Designing a nanobody against NIP7

The target is NIP7, a eukaryotic protein involved in building the 60S ribosomal subunit.

Target sequence: MRPLTEDETKAVFEKLANYIGKNIVHLIDRDEDDQYCFRLHKDRVYYLPLPMLHLATSVARPNLISLGTCMGKFSKSGKFKLGVTALDWLAKYAKYKVWVKPTGELPFLYGNHVLKAHLGRITEDTPEHQGVVVFSMADVPLGFGATARSTIQTRDLDPAGIVVFHQADVGEYLRDEETMF

Starting nanobody sequence: QVQLVESGGGLVQPGGSLRLSCVASGFTDSGSIRVVYGWFRQAPGKEREGLSRIYGIIPGLTSYSDSVKGRFTISRDNAKNTVYLQMNSLKPEDTAVYYCARSEELSRLEESYAYWGQGTQVTVSS

Co-folded model of the target and the binder:
Amino acid sequence: MRPLTEDETKAVFEKLANYIGKNIVHLIDRDEDDQYCFRLHKDRVYYLPLPMLHLATSVARPNLISLGTCMGKFSKSGKFKLGVTALDWLAKYAKYKVWVKPTGELPFLYGNHVLKAHLGRITEDTPEHQGVVVFSMADVPLGFGATARSTIQTRDLDPAGIVVFHQADVGEYLRDEETMF
Amino acid sequence: QVQLVESGGGLVQPGGSLRLSCVASGFTDSGSIRVVYGWFRQAPGKEREGLSRIYGIIPGLTSYSDSVKGRFTISRDNAKNTVYLQMNSLKPEDTAVYYCARSEELSRLEESYAYWGQGTQVTVSS
């Protein structure tokens, strides 16, 4: 595992900030006894405790991908994409949130967009084209996406209108486990 | 030669204000997003304490220790290569030598700060 370059750091943190905004400081400005770091392994970015990195560097291990959290991966063109394995961190620090009604949970978990008919709640003053974490009405994180509409725009939206474009959901663990890691 | 030079320290009464400045000179990457500037202080007989950090990764991204949050404000002027610490509502326990430091790693750890100023004394007393 190696440190990120400046360009890689910018790409990762811009994507994270789309979901958690200034709360990103809680990922990098941690207590002395609870330090984490970002590392690249192949095309994937990991966020892991610093003591765990020291263990990984002491012995060559063929499957080190279980260390910490896989936040996502770089494409061949150098574009960073967040993966569903980042959801726990995104949900913990989410600035903008969308809650789906019970009837909207399964459609979202099968990769469909969030429709107005399925919208339960949305955070105040959420912009259009904004990264959001999608929750059940019981506050269980289901995945994440980007708004198709601002908060105000959702009030008069047709029931079939899209509120959130789907990007990732926890159902991916069942459909495509090998490609997520 | 690279260096950090603090100024603006001095004697002030409780409740008063001071603004510290840190001029960073000789660094070739004034706009690097991985650069972090921090303010630290060390009171007599105590360990050095991190107070505030300003990050290049996101414009305006800052953090504060609980001891100074709400009273101190870190800011940066990239055109002047200067980092500021505005200190308001000063208390006797703020008496210390204040240091500016620069890290080229995104880490809170004091050891990640490779460059340090010589410090400026702040004394808060009636």
């Amino acid at each position: 595992m190696r440190p990120l370059t400046e360009d890689e750091t910018k790409a990762v943190f811009e994507k994270l900030a789309n979901y958690i905004g200034k709360n990103i400081v809680h990922l990098i400005d941690r207590d002395e006894d609870d330090q984490y770091c970002f590392r690249l392994h192949k095309d994937r970015v990991y966020y892991l405790p610093l003591p765990m990195l020291h263990l990984a560097t002491s012995v060559a291990r063929p499957n080190l991908i279980s260390l910490g959290t896989c936040m996502g991966k770089f494409s061949k063109s150098g574009k960073f994409k967040l993966g569903v394995t980042a959801l726990d961190w995104l949900a913990k620090y989410a600035k903008y949130k969308v809650w789906v009604k019970p009837t909207g949970e399964l459609p979202f978990l099968y990769g469909n967009h969030v429709l107005k008919a399925h919208l339960g709640r949305i955070t105040e003053d959420t912009p259009e084209h904004q990264g959001v974490v999608v929750f059940s009405m019981a506050d269980v994180p289901l995945g994440f996406g980007a708004t198709a509409r601002s908060t105000i725009q959702t009030r008069d939206l047709d029931p079939a209108g899209i509120v959130v474009f789907h990007q990732a959901d926890v159902g991916e663990y069942l459909r495509d486990e090998e490609t997520m890691f | 030669q690279v260096q950090l030079v603090e100024s603006g320290g001095g004697l002030v009464q409780p409740g008063g204000s001071l603004r510290l400045s840190c001029v960073a000179s000789g660094f070739t990457d004034s706009g690097s997003i991985r650069v972090v500037y921090g303010w630290f202080r060390q009171a007599p007989g105590k360990e050095r304490e991190g107070l505030s950090r300003i990050y290049g990764i996101i414009p305006g991204l800052t953090s504060y220790s609980d001891s100074v949050k709400g009273r101190f404000t870190i800011s940066r002027d990239n055109a002047k290569n200067t980092v500021y610490l505005q200190m308001n509502s000063l208390k006797p326990e703020d008496t210390a030598v204040y240091y500016c430091a620069r890290s080229e790693e995104l880490s809170r750890l004091e050891e990640s700060y490779a460059y340090w100023g010589q410090g400026t004394q702040v004394t808060v007393s009636s």

The site on NIP7 includes the helix residues Glu6, Thr9, Lys10, Phe13, Ala17, Lys22, Ile24, Val25 and Ile28, with loops supplying Leu4, Gly21, Asp29, Arg30, Asp31, Glu32 and Gln35. Every structure here is predicted, and every outcome is computed from those structures rather than measured. Each design makes one or more swaps in the incumbent, the best nanobody so far, whose three binding loops are CDR1, CDR2 and CDR3.

What does Arg34Lys in CDR1 do for the starting nanobody, which the model cannot place reliably on the target and so has no contacts to describe?

Result: Predicted affinity rises, and this design becomes the incumbent. Lys34 hydrogen-bonds to the backbone of target Leu4 and rests against Glu6 and Thr9. Both arginine and lysine are positive, so the gain probably comes from shape, with lysine's compact amine fitting where arginine's broad tip may not.

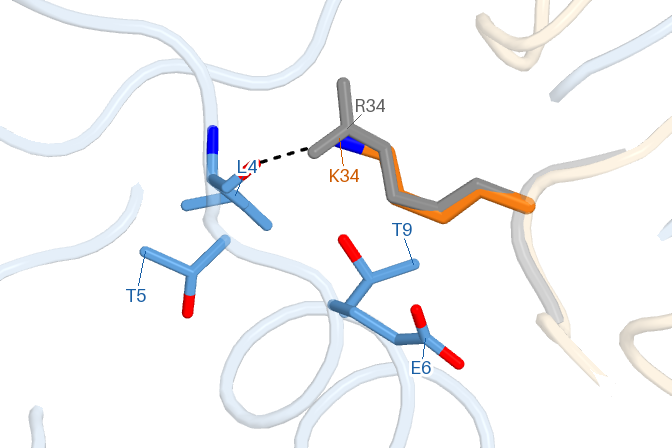
Arg34Lys is shown with the old side chain in gray, the new one in orange, and target Leu4, Thr5, Glu6 and Thr9 in blue. Here and below, any dashes link polar atoms that lie close in one sampled model; some don't hold up in repeat predictions, and the text doesn't count them.

How does Ser32Arg + Lys34Pro fare in CDR1, where Ser32 hydrogen-bonds to target Glu6 and Lys34 contacts target Leu4, Glu6 and Thr9?

Result: This design is far less likely to bind, by the model, and is set aside. No dependable binding position emerges. Proline cannot supply lysine's hydrogen bond and constrains the backbone, while arginine is much bulkier than serine, so either swap could be responsible.

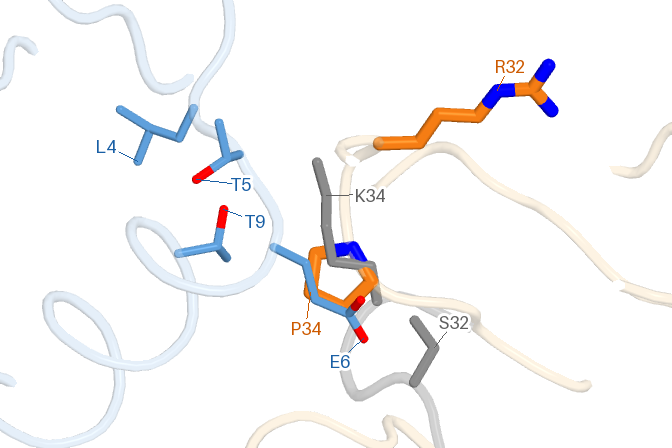
Ser32Arg + Lys34Pro appears beside target Leu4, Thr5, Glu6 and Thr9.

What follows from Gly31Tyr, at a CDR1 glycine that only grazes target Glu6?

Result: Predicted affinity falls sharply, and Gly31 stays. The model no longer settles on a bound arrangement. A rigid aromatic ring may be hard for this loop to accommodate, though the glycine's slight contact does not explain the loss.

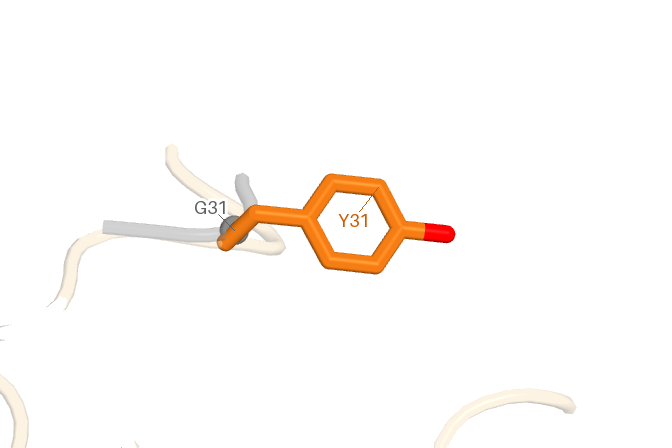
Gly31Tyr is shown with no target residue close enough to draw.

What about Ile58Leu in CDR2, where isoleucine lightly brushes target Ala17, Gly21 and Ile24?

Result: The design outperforms the incumbent in silico and replaces it. Leu58 sits against target Ala17, and elsewhere binder Leu61 gains contact with target Ile24, as does binder Ser63 with target Asp29. Leucine branches farther from the backbone than isoleucine, which may let the loop lie closer to this nonpolar surface.

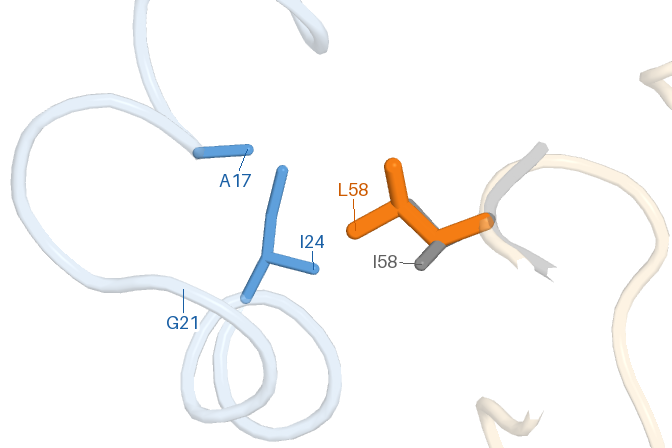
Ile58Leu is drawn with target Ala17, Gly21 and Ile24.

In CDR3, Leu109 lies against target Glu32 and Gln35. What is the effect of Leu109Phe?

Result: The swap is predicted to destabilize the complex greatly, so leucine remains. The nanobody's placement becomes uncertain. Phenylalanine is also hydrophobic, but its larger, flat ring may not fit along these two polar side chains.

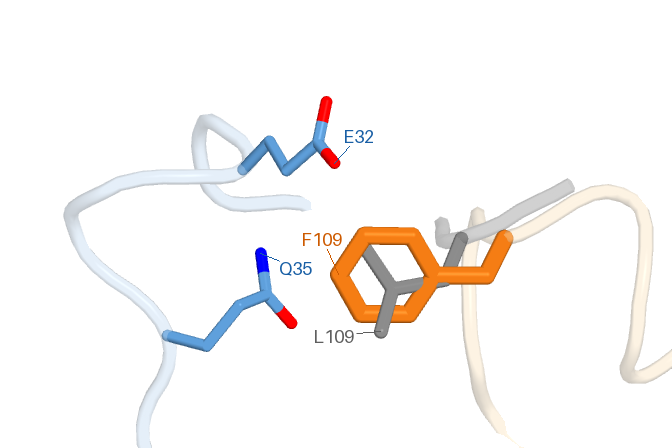
Leu109Phe appears with target Glu32 and Gln35.

How does the model respond to Gly60Tyr, at a CDR2 position in faint contact with target Lys22?

Result: This is a much poorer predicted binder, and the incumbent stands. There is no trustworthy complex to inspect. Glycine allows backbone angles that other residues resist, and tyrosine may distort a turn that positions binder Leu58 and Leu61.

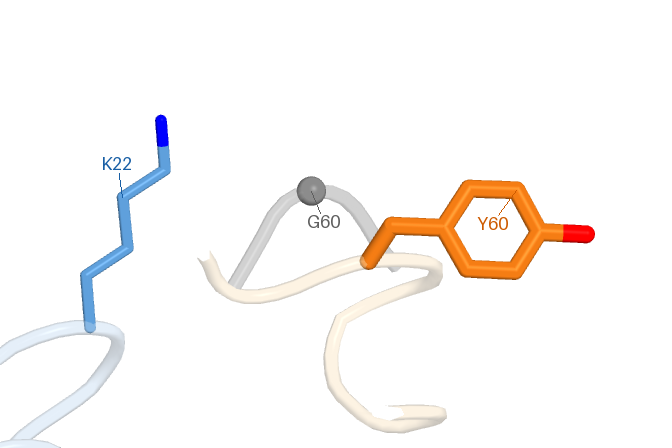
Gly60Tyr is shown near target Lys22.

In the incumbent, Ser32 of CDR1 now only skims target Glu6, while Leu61 of CDR2 nestles against target Lys22, Ile24 and Val25. What does Ser32Asp + Leu61Arg do?

Result: Predicted affinity drops steeply, and neither swap is kept. The model finds no convincing way to dock the design. Aspartate could repel target Glu6, and arginine would bring a positive charge to a largely nonpolar patch beside target Lys22, but the two effects cannot be separated here.

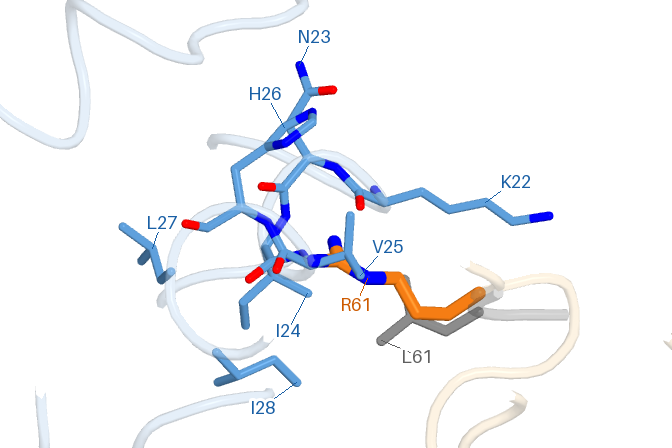
Leu61Arg is laid onto the earlier design's pose, with target residues Lys22 through Ile28 drawn.

What comes of Thr62Ile in CDR2, where threonine makes only glancing contact with target Val25?

Result: The design underperforms badly in silico and is dropped. Its position on the target is unresolved, and the old contact is too slight to explain why. Threonine's hydroxyl may help the nanobody hold its own shape.

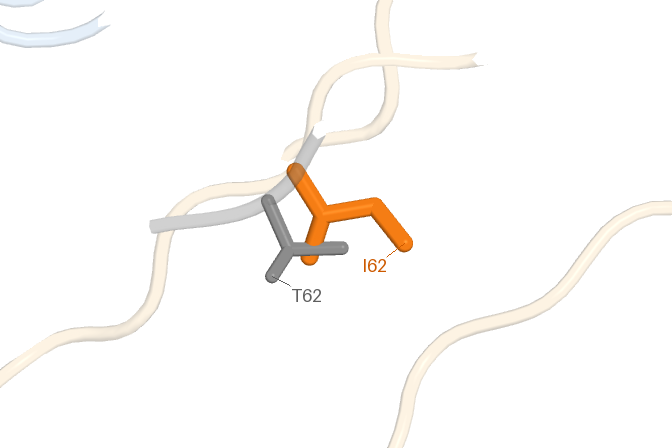
Thr62Ile is pictured without target residues, as none lies near enough.

Ile57 of CDR2 leans on target Phe13. How does Ile57Trp compare?

Result: By the model, binding becomes far less likely, and Ile57 is retained. No reliable interface forms. Two aromatic side chains can stack well, but tryptophan's double ring probably needs more room than this spot offers.

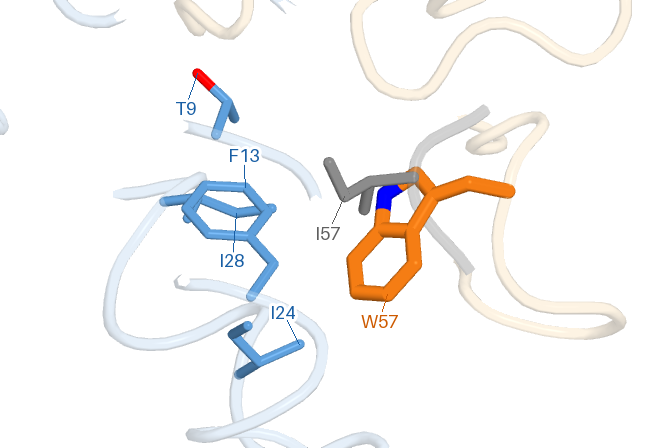
Ile57Trp is drawn among target Thr9, Phe13, Ile24 and Ile28.

What happens with Leu61Phe, at the CDR2 leucine that meets target Lys22, Ile24 and Val25?

Result: A large fall in predicted affinity leaves the incumbent in place. The model cannot seat this design with any certainty. Since the side chain stays hydrophobic, the position seems to depend on leucine's size and shape, which the earlier arginine also lacks.

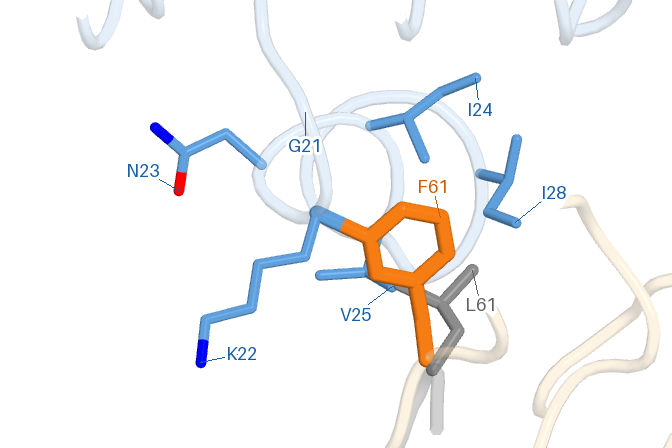
Leu61Phe appears with target Gly21, Lys22, Asn23, Ile24, Val25 and Ile28.

What does Ile57Ser do, putting a small polar residue where CDR2 touches target Phe13?

Result: It makes a far poorer predicted binder and is not carried forward. No clear bound position remains. Serine probably gives up the nonpolar contact with the ring, and together with the tryptophan result this suggests a need for a medium-sized hydrophobic side chain.

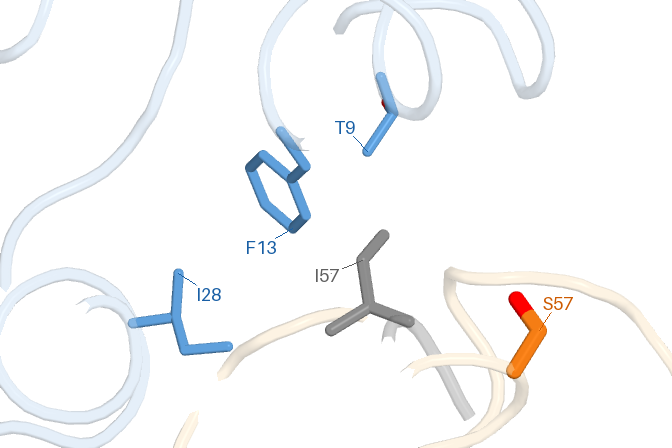
Ile57Ser is shown with target Thr9, Phe13 and Ile28.

Arg53 of CDR2 presses against target Asp29 and forms a salt bridge with it. What is the outcome of Arg53Phe?

Result: The complex is predicted to be much less stable, so Arg53 stays. The model offers no credible placement. Phenylalanine cannot pair with a carboxylate, making the lost salt bridge a likely cause.

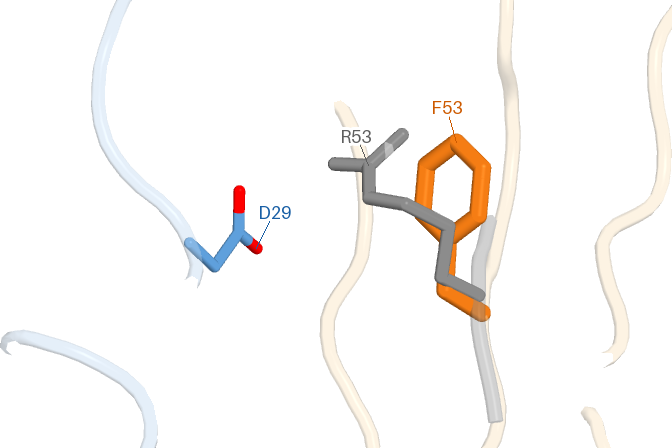
Arg53Phe is drawn next to target Asp29.

How does Val35Ala fare, at a CDR1 position with no consistent target contact?

Result: The design is a better predicted binder and becomes the incumbent. Ala35 has no lasting contact either, but binder Ser107 gains a hydrogen bond to target Gln35, and binder Arg108 gains one to the backbone of target Asp29. Binder Arg53 loses its close packing with Asp29. The effect appears indirect, perhaps because a smaller side chain lets CDR3 settle differently.

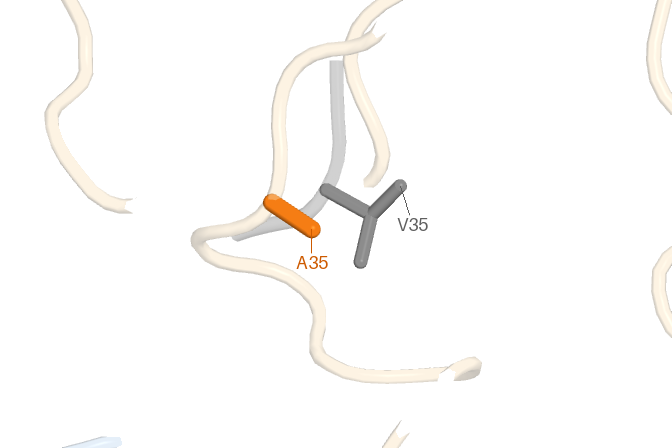
Val35Ala is shown with no target residue within drawing range.

What follows from Ser107Thr + Ser112Ala in CDR3, where Ser107 hydrogen-bonds to target Gln35 and Ser112 has no regular partner on the target?

Result: Predicted affinity rises, and both swaps pass into the incumbent. Thr107 keeps the bond to Gln35, while Ala112 still lacks a steady contact. Binder Arg53 regains its packing with target Asp29, and binder Arg108 now lies against target Glu32 and forms a salt bridge with it. The pair may steady CDR3 over the acidic loop, though neither swap can be credited alone.

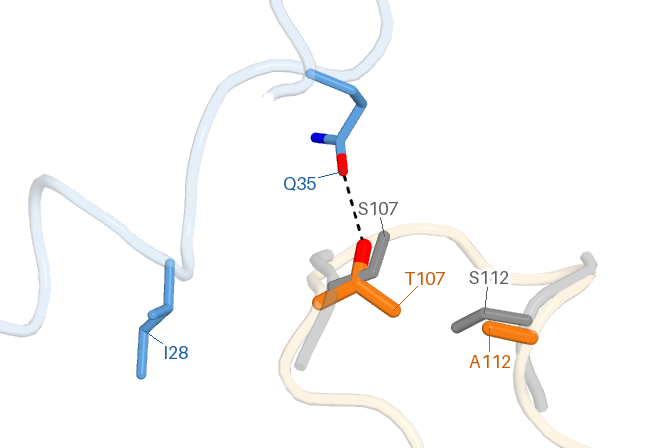
Ser107Thr + Ser112Ala appears with target Ile28 and Gln35.

What is the effect of Gly31Arg, at the CDR1 glycine that just reaches target Glu6?

Result: Predicted affinity is essentially unchanged, and the incumbent keeps its place. Arg31 makes no persistent target contact despite the nearby acid. Its flexible chain may point into solvent, which could explain why it is tolerated where the stiffer tyrosine is not.

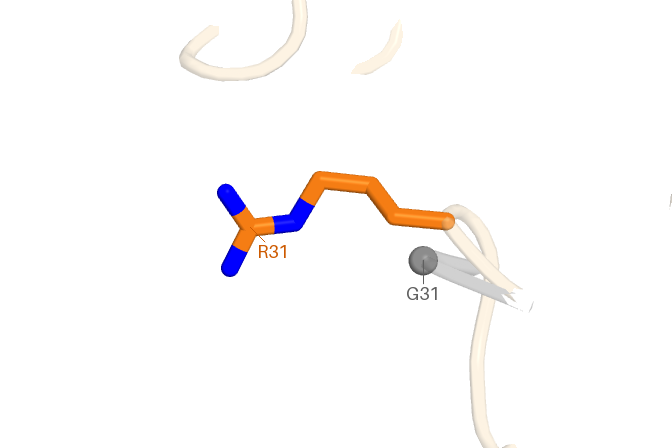
Gly31Arg is pictured alone, with no target residue near enough to include.

What about Arg53Thr, at the CDR2 arginine that rests on target Asp29 and pairs with its charge?

Result: The design underperforms by a wide margin in silico and is discarded. Thr53 has no stable contact with the target. Target Asp29 also loses its hydrogen bonds with binder Tyr55 and Arg108 and its packing with binder Ser63, while binder Glu111 comes close to the like-charged target Glu32. As with phenylalanine, removing the positive charge seems to undo the network around Asp29.

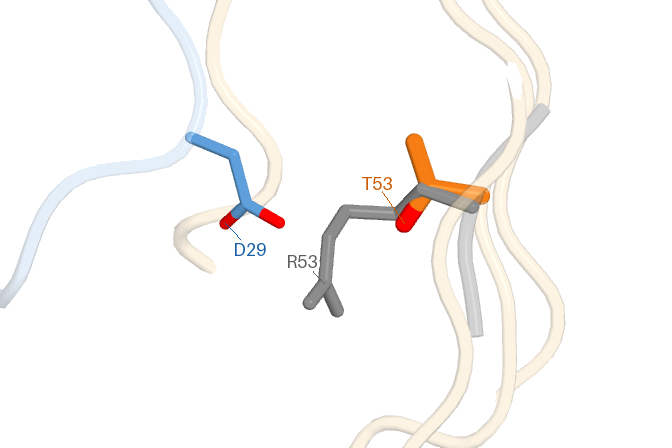
Arg53Thr is shown beside target Asp29.

The best design overall carries Arg34Lys + Val35Ala + Ile58Leu + Ser107Thr + Ser112Ala. It is a far better predicted binder than the start, and its interface is modelled with confidence.

Final nanobody sequence: QVQLVESGGGLVQPGGSLRLSCVASGFTDSGSIKAVYGWFRQAPGKEREGLSRIYGILPGLTSYSDSVKGRFTISRDNAKNTVYLQMNSLKPEDTAVYYCARSEELTRLEEAYAYWGQGTQVTVSS

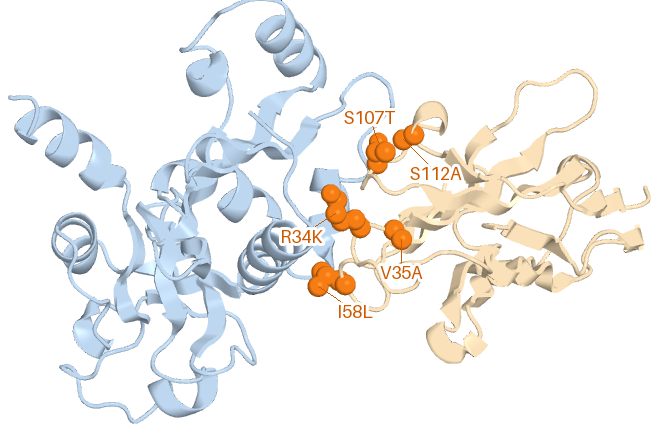
The whole final complex is shown with the target in pale blue, the binder in pale orange, and side chains that differ from the start as orange spheres.

What does this target want from a binder? Near its N-terminus, the predictions favor hydrogen bonds from CDR1. Binder Lys34 reaches the backbone of target Leu4, while binder Ser32 and the backbone of binder Ile33 bond to target Glu6.

Across the target's helices, they favor medium-sized aliphatic side chains: binder Ile57 on target Phe13, Leu58 on target Ala17 and Ile24, Leu61 on target Lys22 and Val25, and Leu106 on target Phe13 and Ile28.

At the acidic loop, they favor positive charges and hydroxyl groups. Binder Arg53, Tyr55 and Ser63 converge on target Asp29, and binder Arg108 forms salt bridges with target Asp29, Asp31 and Glu32. Binder Thr107 hydrogen-bonds to target Gln35, with binder Leu109 packed alongside.

The predictions argue against aromatic replacements at binder positions 31, 53, 57, 60, 61 and 109, and against losing Arg53, shrinking Ile57 to serine or changing Thr62 to isoleucine. The swaps they reward are all modest changes of size or shape that preserve charge, including one at a position with no steady contact of its own.